# Minibinder mutations against the YTHDF3 YTH domain

The target is the YTH domain of human YTH domain-containing family protein 3 (YTHDF3).

Target sequence: GRVFIIKSYSEDDIHRSIKYSIWCSTEHGNKRLDAAYRSLNGKGPLYLLFSVNGSGHFCGVAEMKSVVDYNAYAGVWSQDKWKGKFEVKWIFVKDVPNNQLRHIRLENNDNKPVTNSRDTQEVPLEKAKQVLKII

Starting binder sequence: MTEKEKKLIIKHLEKHAEYYIKNPSEAEDFFETQLEDEDDLSDEEKERIFEEIWKEVVKKYKKKKKQ

Folding the sequences together gives this model.
Amino acid sequence: GRVFIIKSYSEDDIHRSIKYSIWCSTEHGNKRLDAAYRSLNGKGPLYLLFSVNGSGHFCGVAEMKSVVDYNAYAGVWSQDKWKGKFEVKWIFVKDVPNNQLRHIRLENNDNKPVTNSRDTQEVPLEKAKQVLKII
Amino acid sequence: MTEKEKKLIIKHLEKHAEYYIKNPSEAEDFFETQLEDEDDLSDEEKERIFEEIWKEVVKKYKKKKKQ
Repeated sequence: GRVFIIKSYSEDDIHRSIKYSIWCSTEHGNKRLDAAYRSLNGKGPLYLLFSVNGSGHFCGVAEMKSVVDYNAYAGVWSQDKWKGKFEVKWIFVKDVPNNQLRHIRLENNDNKPVTNSRDTQEVPLEKAKQVLKII
Repeated sequence: MTEKEKKLIIKHLEKHAEYYIKNPSEAEDFFETQLEDEDDLSDEEKERIFEEIWKEVVKKYKKKKKQ
């Protein structure tokens, strides 16, 4: 499977994602995730590791469950500029402080800590296993 | 970028100012994500806007610490 970091600026949007089983990134982010999901061709999970910007922790894991619908408005976000949506299934919710994960570095992001990731950063599979073992 | 969007970015950075001052690259990452879809703005324009916003956030935070 494949694993990506998701950054939200709002805890409220995390709660709405859990309630409605949907997510939406920027248009560029949605394209990135959509391409990754399609590349798996149904043969493996695509996990999303969520963290709220400014929180200093990760807050949960969900699985991407559909392609992106670029023309949909979910109408549930704290800002009304978010276009598109895709389905997610939340697997668990757990706060994990960044200091427990900062030692895990991403070779595809200049060897920066996983905690220093931008929204939709892919996590290489071996590093993703380490992150998921701690979360 | 609308004035409404700018105000929301500022509000978020101010809410978490102590964290972002200790982790400034995360403030840049947050800002860049908010403007990722602003294709009409050059990278230089986006950087200038961030520098203006960031300078004011830090200044306001430091003023509050002195009080």

Every structure and every effect on binding described here is predicted by computation, not measured.

## Contacts along both binder helices

The first mutant changes binder Tyr19 to Leu and Glu26 to Leu, and is strongly disfavored by the calculation. In the starting design, Tyr19 in helix 1 rests against target Gly54 and Gly56, while Glu26 in helix 2 only grazes target Asn98, Thr115 and Asn116. The mutant cannot be placed reliably on the target, and neither mutation can be blamed separately. The starting design remains the current lead.

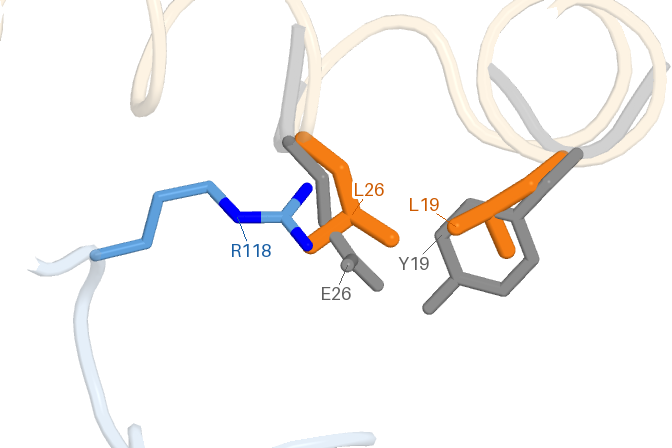
Tyr19 to Leu and Glu26 to Leu, with the old binder overlaid on the new pose, old side chains in gray, new ones in orange and target Arg118 in blue. Each close-up shows one of several predicted models, with close polar atoms joined by dashes; only those that persist from model to model count as bonds in the text.

Changing binder Glu5 to Leu, in helix 1, leaves predicted affinity about the same. Either side chain lies against target Lys81, so this contact does not appear to require a negative charge. Elsewhere, binder Gln34 gains a hydrogen bond to target Gln79, and binder His16 loses one to target Gly54. Glu5 stays.

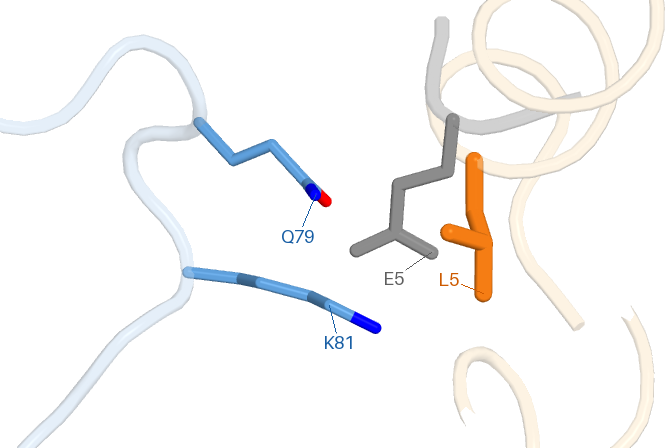
Glu5 to Leu, beside target Gln79 and Lys81.

Binder Gln34 to Met, in helix 2, is expected to enhance affinity. The residue keeps its backbone hydrogen bond to target Lys81 and now also packs against target Tyr9. A flexible, nonpolar methionine plausibly suits that aromatic ring better than an amide does. Binder Leu8 also reaches Tyr9, and binder Glu5 forms a salt bridge with Lys81. This mutant becomes the current lead.

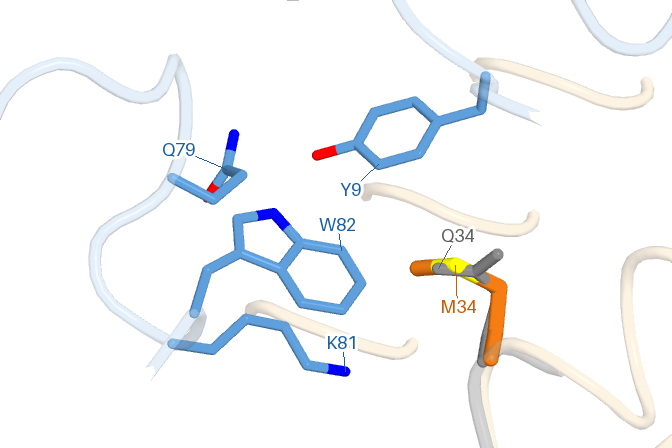
Gln34 to Met, with target Tyr9, Gln79, Lys81 and Trp82.

## Helix 2 and the following loop

The mutant combining binder Thr33 to Lys with Asp37 to Asn is inferior by the score. Thr33 makes little contact, whereas Lys33 reaches target Tyr9, Thr26 and Trp82 and hydrogen bonds to the backbone of target Cys24. In the binder loop, Asp37 hydrogen bonds to target Glu27 and His28, but Asn37 turns to the backbone of target Lys81.

The binder shifts, and its Leu8 and His12 lose their packing against target Tyr9. The new contacts apparently fail to repay those lost, though the two mutations cannot be judged apart. Neither is kept.

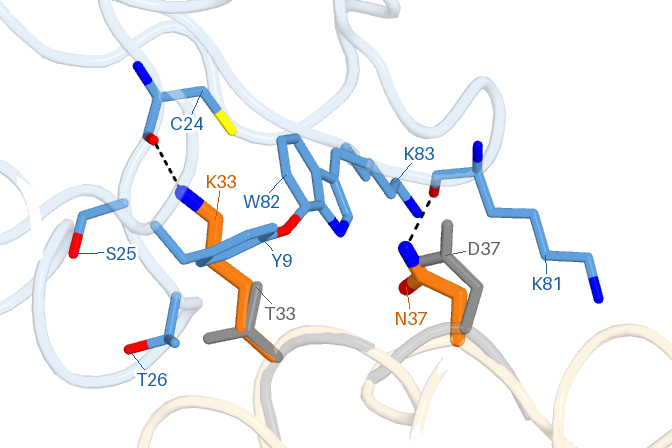
Thr33 to Lys and Asp37 to Asn, with the old binder overlaid on the new pose, near target Tyr9, Cys24, Thr26, Lys81 and Trp82.

## Helix 1 and the target loops

Together, binder Lys6 to Arg and Leu8 to Gln are neutral in the calculation. Position 6 has no lasting contact with the target in either form. Leu8 touches target Tyr9 and Gln79, while Gln8 gives up the Tyr9 packing and adds a hydrogen bond to Gln79. Binder Glu5 also loses its salt bridge. The current lead is unchanged.

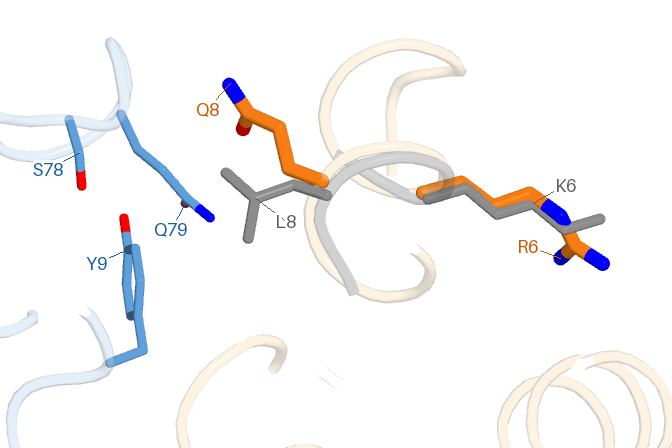
Leu8 to Gln and Lys6 to Arg, with target Tyr9, Ser78 and Gln79.

Mutating binder His16 to Phe is expected to hurt. Histidine sits against target Gly54 and hydrogen bonds to its backbone. Phenylalanine covers Gly54 and neighboring Ser55 but has no polar group to make that bond. The missing bond may contribute, as may the lost packing of binder Asp37 against target Thr26. His16 is retained.

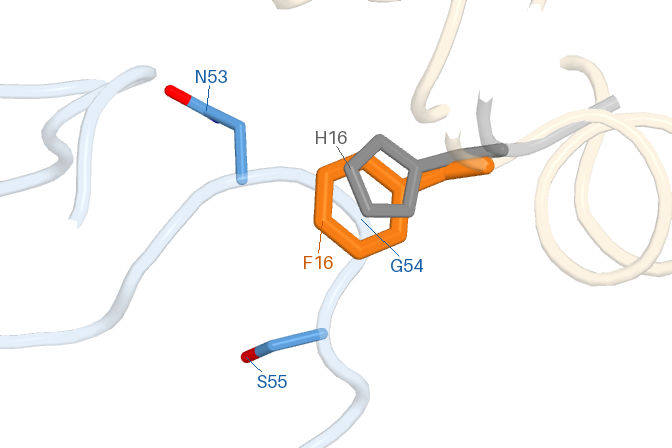
His16 to Phe, beside target Asn53, Gly54 and Ser55.

On its own, binder Leu8 to Gln is expected neither to help nor to hurt. Again the position trades packing against target Tyr9 for a hydrogen bond to target Gln79, and binder Met34 gains contact with target Trp82. Binder Glu5 and Glu36 lose their salt bridges. Gains and losses seem to balance, and the mutant is set aside.

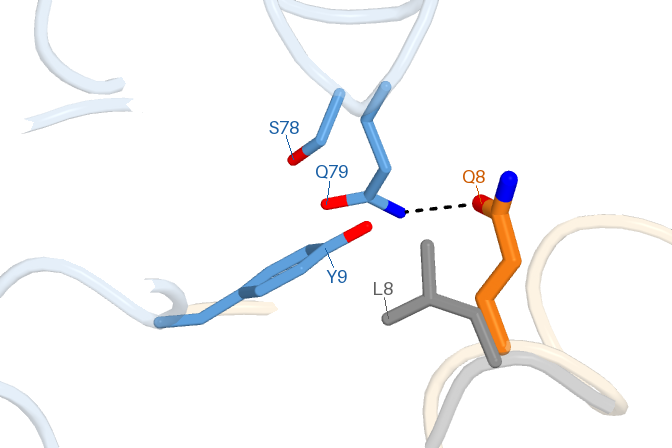
Leu8 to Gln, near target Tyr9, Ser78 and Gln79.

Binder Tyr19 to Thr is expected to reduce affinity greatly. Tyrosine spans target Gly54 and Gly56, whereas threonine reaches only Gly54, although it adds a hydrogen bond to that backbone. Glycines leave the main chain exposed, and a broad ring probably covers such a surface better than a short, branched side chain. This also fits the earlier double mutant containing Leu19, without proving the cause there. Tyr19 stays.

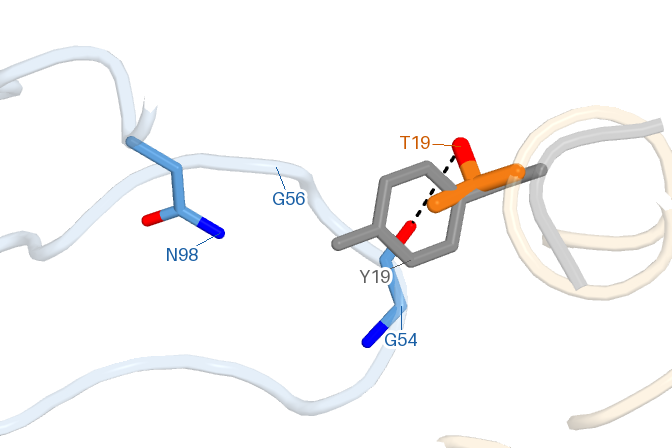
Tyr19 to Thr, with target Gly54, Gly56 and Asn98.

Binder His16 to Tyr is disfavored by the calculation. Tyrosine still touches target Gly54 but, despite its hydroxyl, does not reproduce the histidine's hydrogen bond. As with phenylalanine, binder Asp37 loses its packing against target Thr26, and here binder Met34 also leaves target Tyr9. The cost may therefore be spread across the interface. The mutation is dropped.

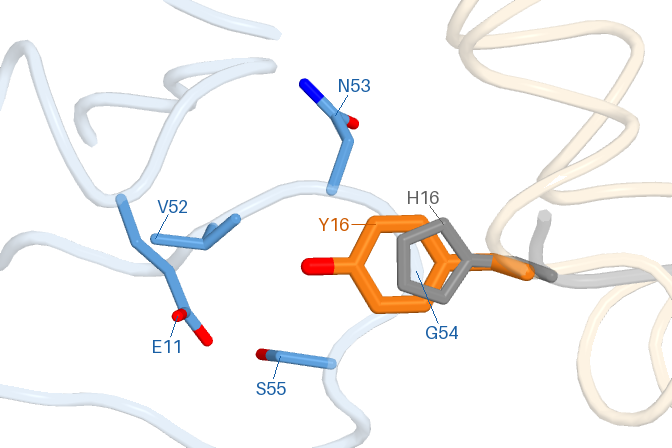
His16 to Tyr, among target Glu11, Val52, Asn53, Gly54 and Ser55.

## Helix 2 beside target Asn116 and Arg118

Pairing binder Leu8 to Gln with Asp29 to Asn gives a mutant that is superior by the score. Asp29 simply lies against target Arg118. Asn29 keeps that contact and hydrogen bonds to both the backbone and the side chain of target Asn116, which also gains a bond from binder Ser25. Gln8 replaces the leucine's packing with a hydrogen bond from its own backbone to target Tyr9.

Because Gln8 alone is neutral, Asn29 is the likelier source of the gain, though the two may cooperate. An amide can donate hydrogen bonds as well as accept them, which a carboxylate cannot. Both mutations pass into the current lead.

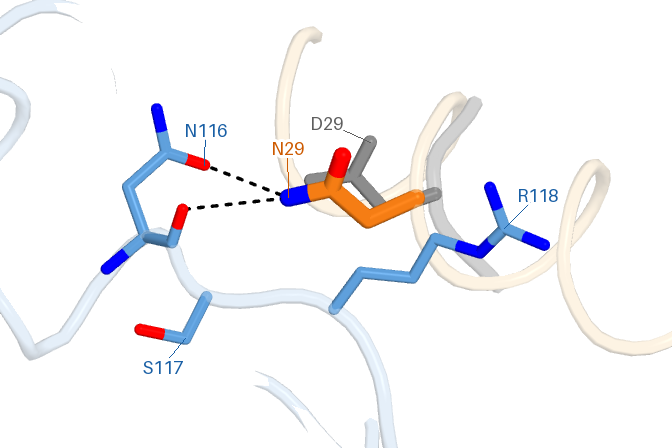
Asp29 to Asn, with target Asn116, Ser117 and Arg118.

Binder Glu32 to Met is slightly favored by the calculation. Glutamate forms a salt bridge with target Arg118, while methionine hardly reaches it. Meanwhile, a hydrogen bond to target His28 passes from binder Asp37 to binder Asp39. These contacts do not explain the small gain, but they suggest that the salt bridge is dispensable. Met32 is carried forward.

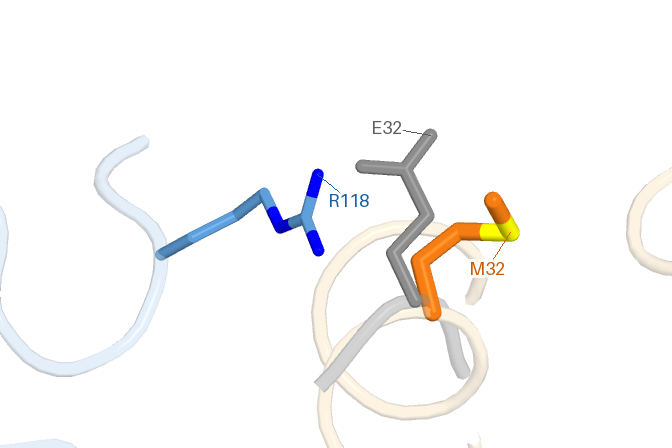
Glu32 to Met, beside target Arg118.

## Around target Gly54, Asn116 and Arg118

In this updated lead, binder His16 to Tyr makes little difference to predicted affinity. The hydrogen bond to target Gly54 again disappears while packing remains. This time binder Glu5 gains a salt bridge with target Lys81, and binder Gln8 gains contact with target Gln79, which may compensate. The value of histidine thus seems to depend on the surrounding design. His16 stays.

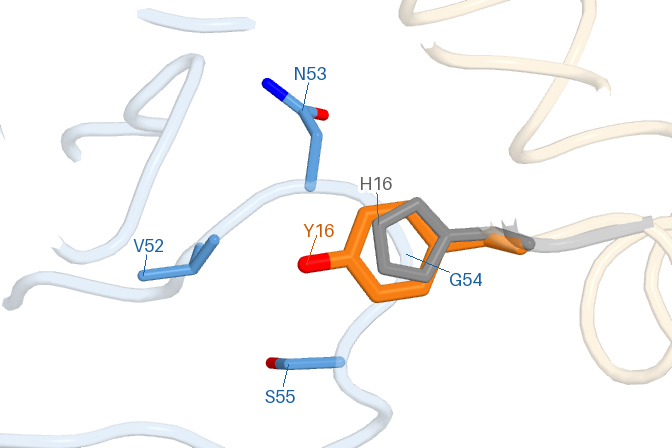
His16 to Tyr, with target Val52, Asn53, Gly54 and Ser55.

Changing binder Glu26 to Gly is expected to reduce affinity. Glutamate only brushes target Asn98, Thr115 and Asn116, and glycine keeps just a faint contact with Asn116, so the contacts explain little. Glycine's flexibility may destabilize helix 2 near binder Ser25 and Asn29. Glu26 is retained.

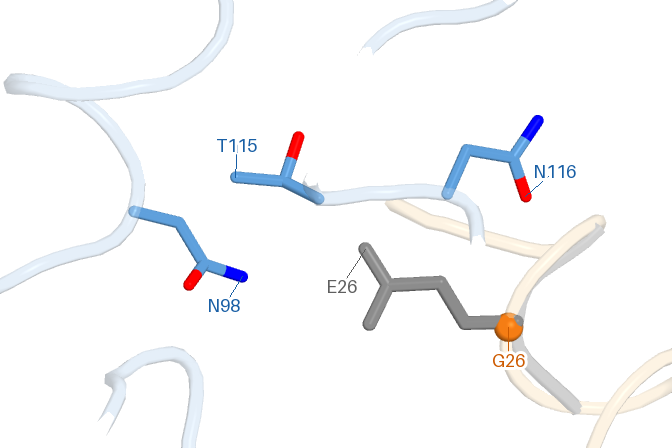
Glu26 to Gly, near target Asn98, Thr115 and Asn116.

Binder Met32 to Trp is slightly inferior by the score. The indole lies against target Arg118, which methionine scarcely contacts, and binder Asn29 gains a hydrogen bond to the same arginine. Binder Glu36 loses its salt bridge with target Arg32, but the cause of the small decline is unclear. As with glutamate, closer contact from position 32 brings no predicted advantage, and Met32 stays.

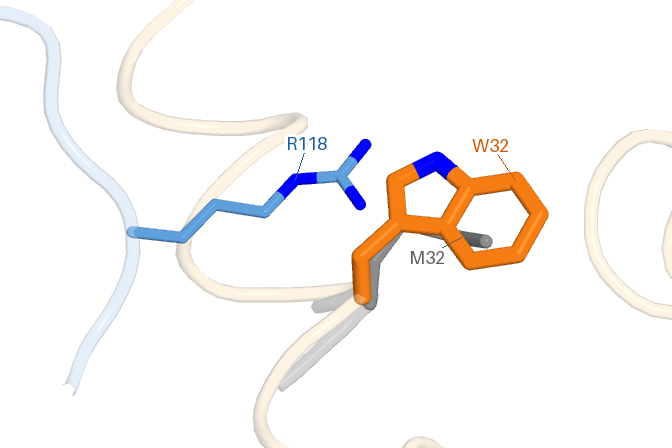
Met32 to Trp, beside target Arg118.

## The whole interface

The best design carries Leu8 to Gln, Asp29 to Asn, Glu32 to Met and Gln34 to Met. The calculation strongly favors it over the start and models its interface with confidence.

Final binder sequence: MTEKEKKQIIKHLEKHAEYYIKNPSEAENFFMTMLEDEDDLSDEEKERIFEEIWKEVVKKYKKKKKQ

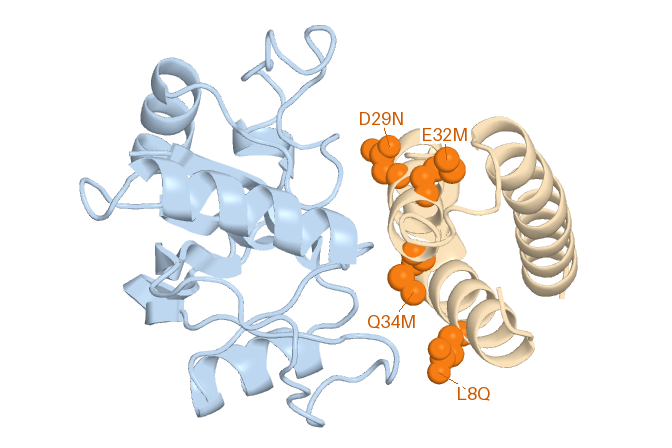
The final complex, with the target in pale blue, the binder in pale orange and the side chains that differ from the start as orange spheres.

Against the target's Gly54 loop, the predictions favor a broad aromatic ring at binder position 19, flanked by His16 and Tyr20, which hydrogen bond to the target backbone. Near target Tyr9 and Trp82, they favor nonpolar Met34, with binder Phe30 also covering Tyr9. Facing target Asn116, a neutral amide at binder position 29 appears preferable to an acid. Binder Glu36, Asp37 and Asp39 supply polar contacts around target Thr26 and His28, though these three, like Tyr20 and Phe30, are not tested individually.

Binder positions 5 and 8 tolerate both the polar and the nonpolar residues tried, and position 32 slightly prefers methionine to glutamate or tryptophan. The predictions argue against shrinking Tyr19, placing glycine at position 26, or combining Lys33 with Asn37. Larger rings at position 16 are at best neutral, and an added contact does not by itself raise predicted affinity.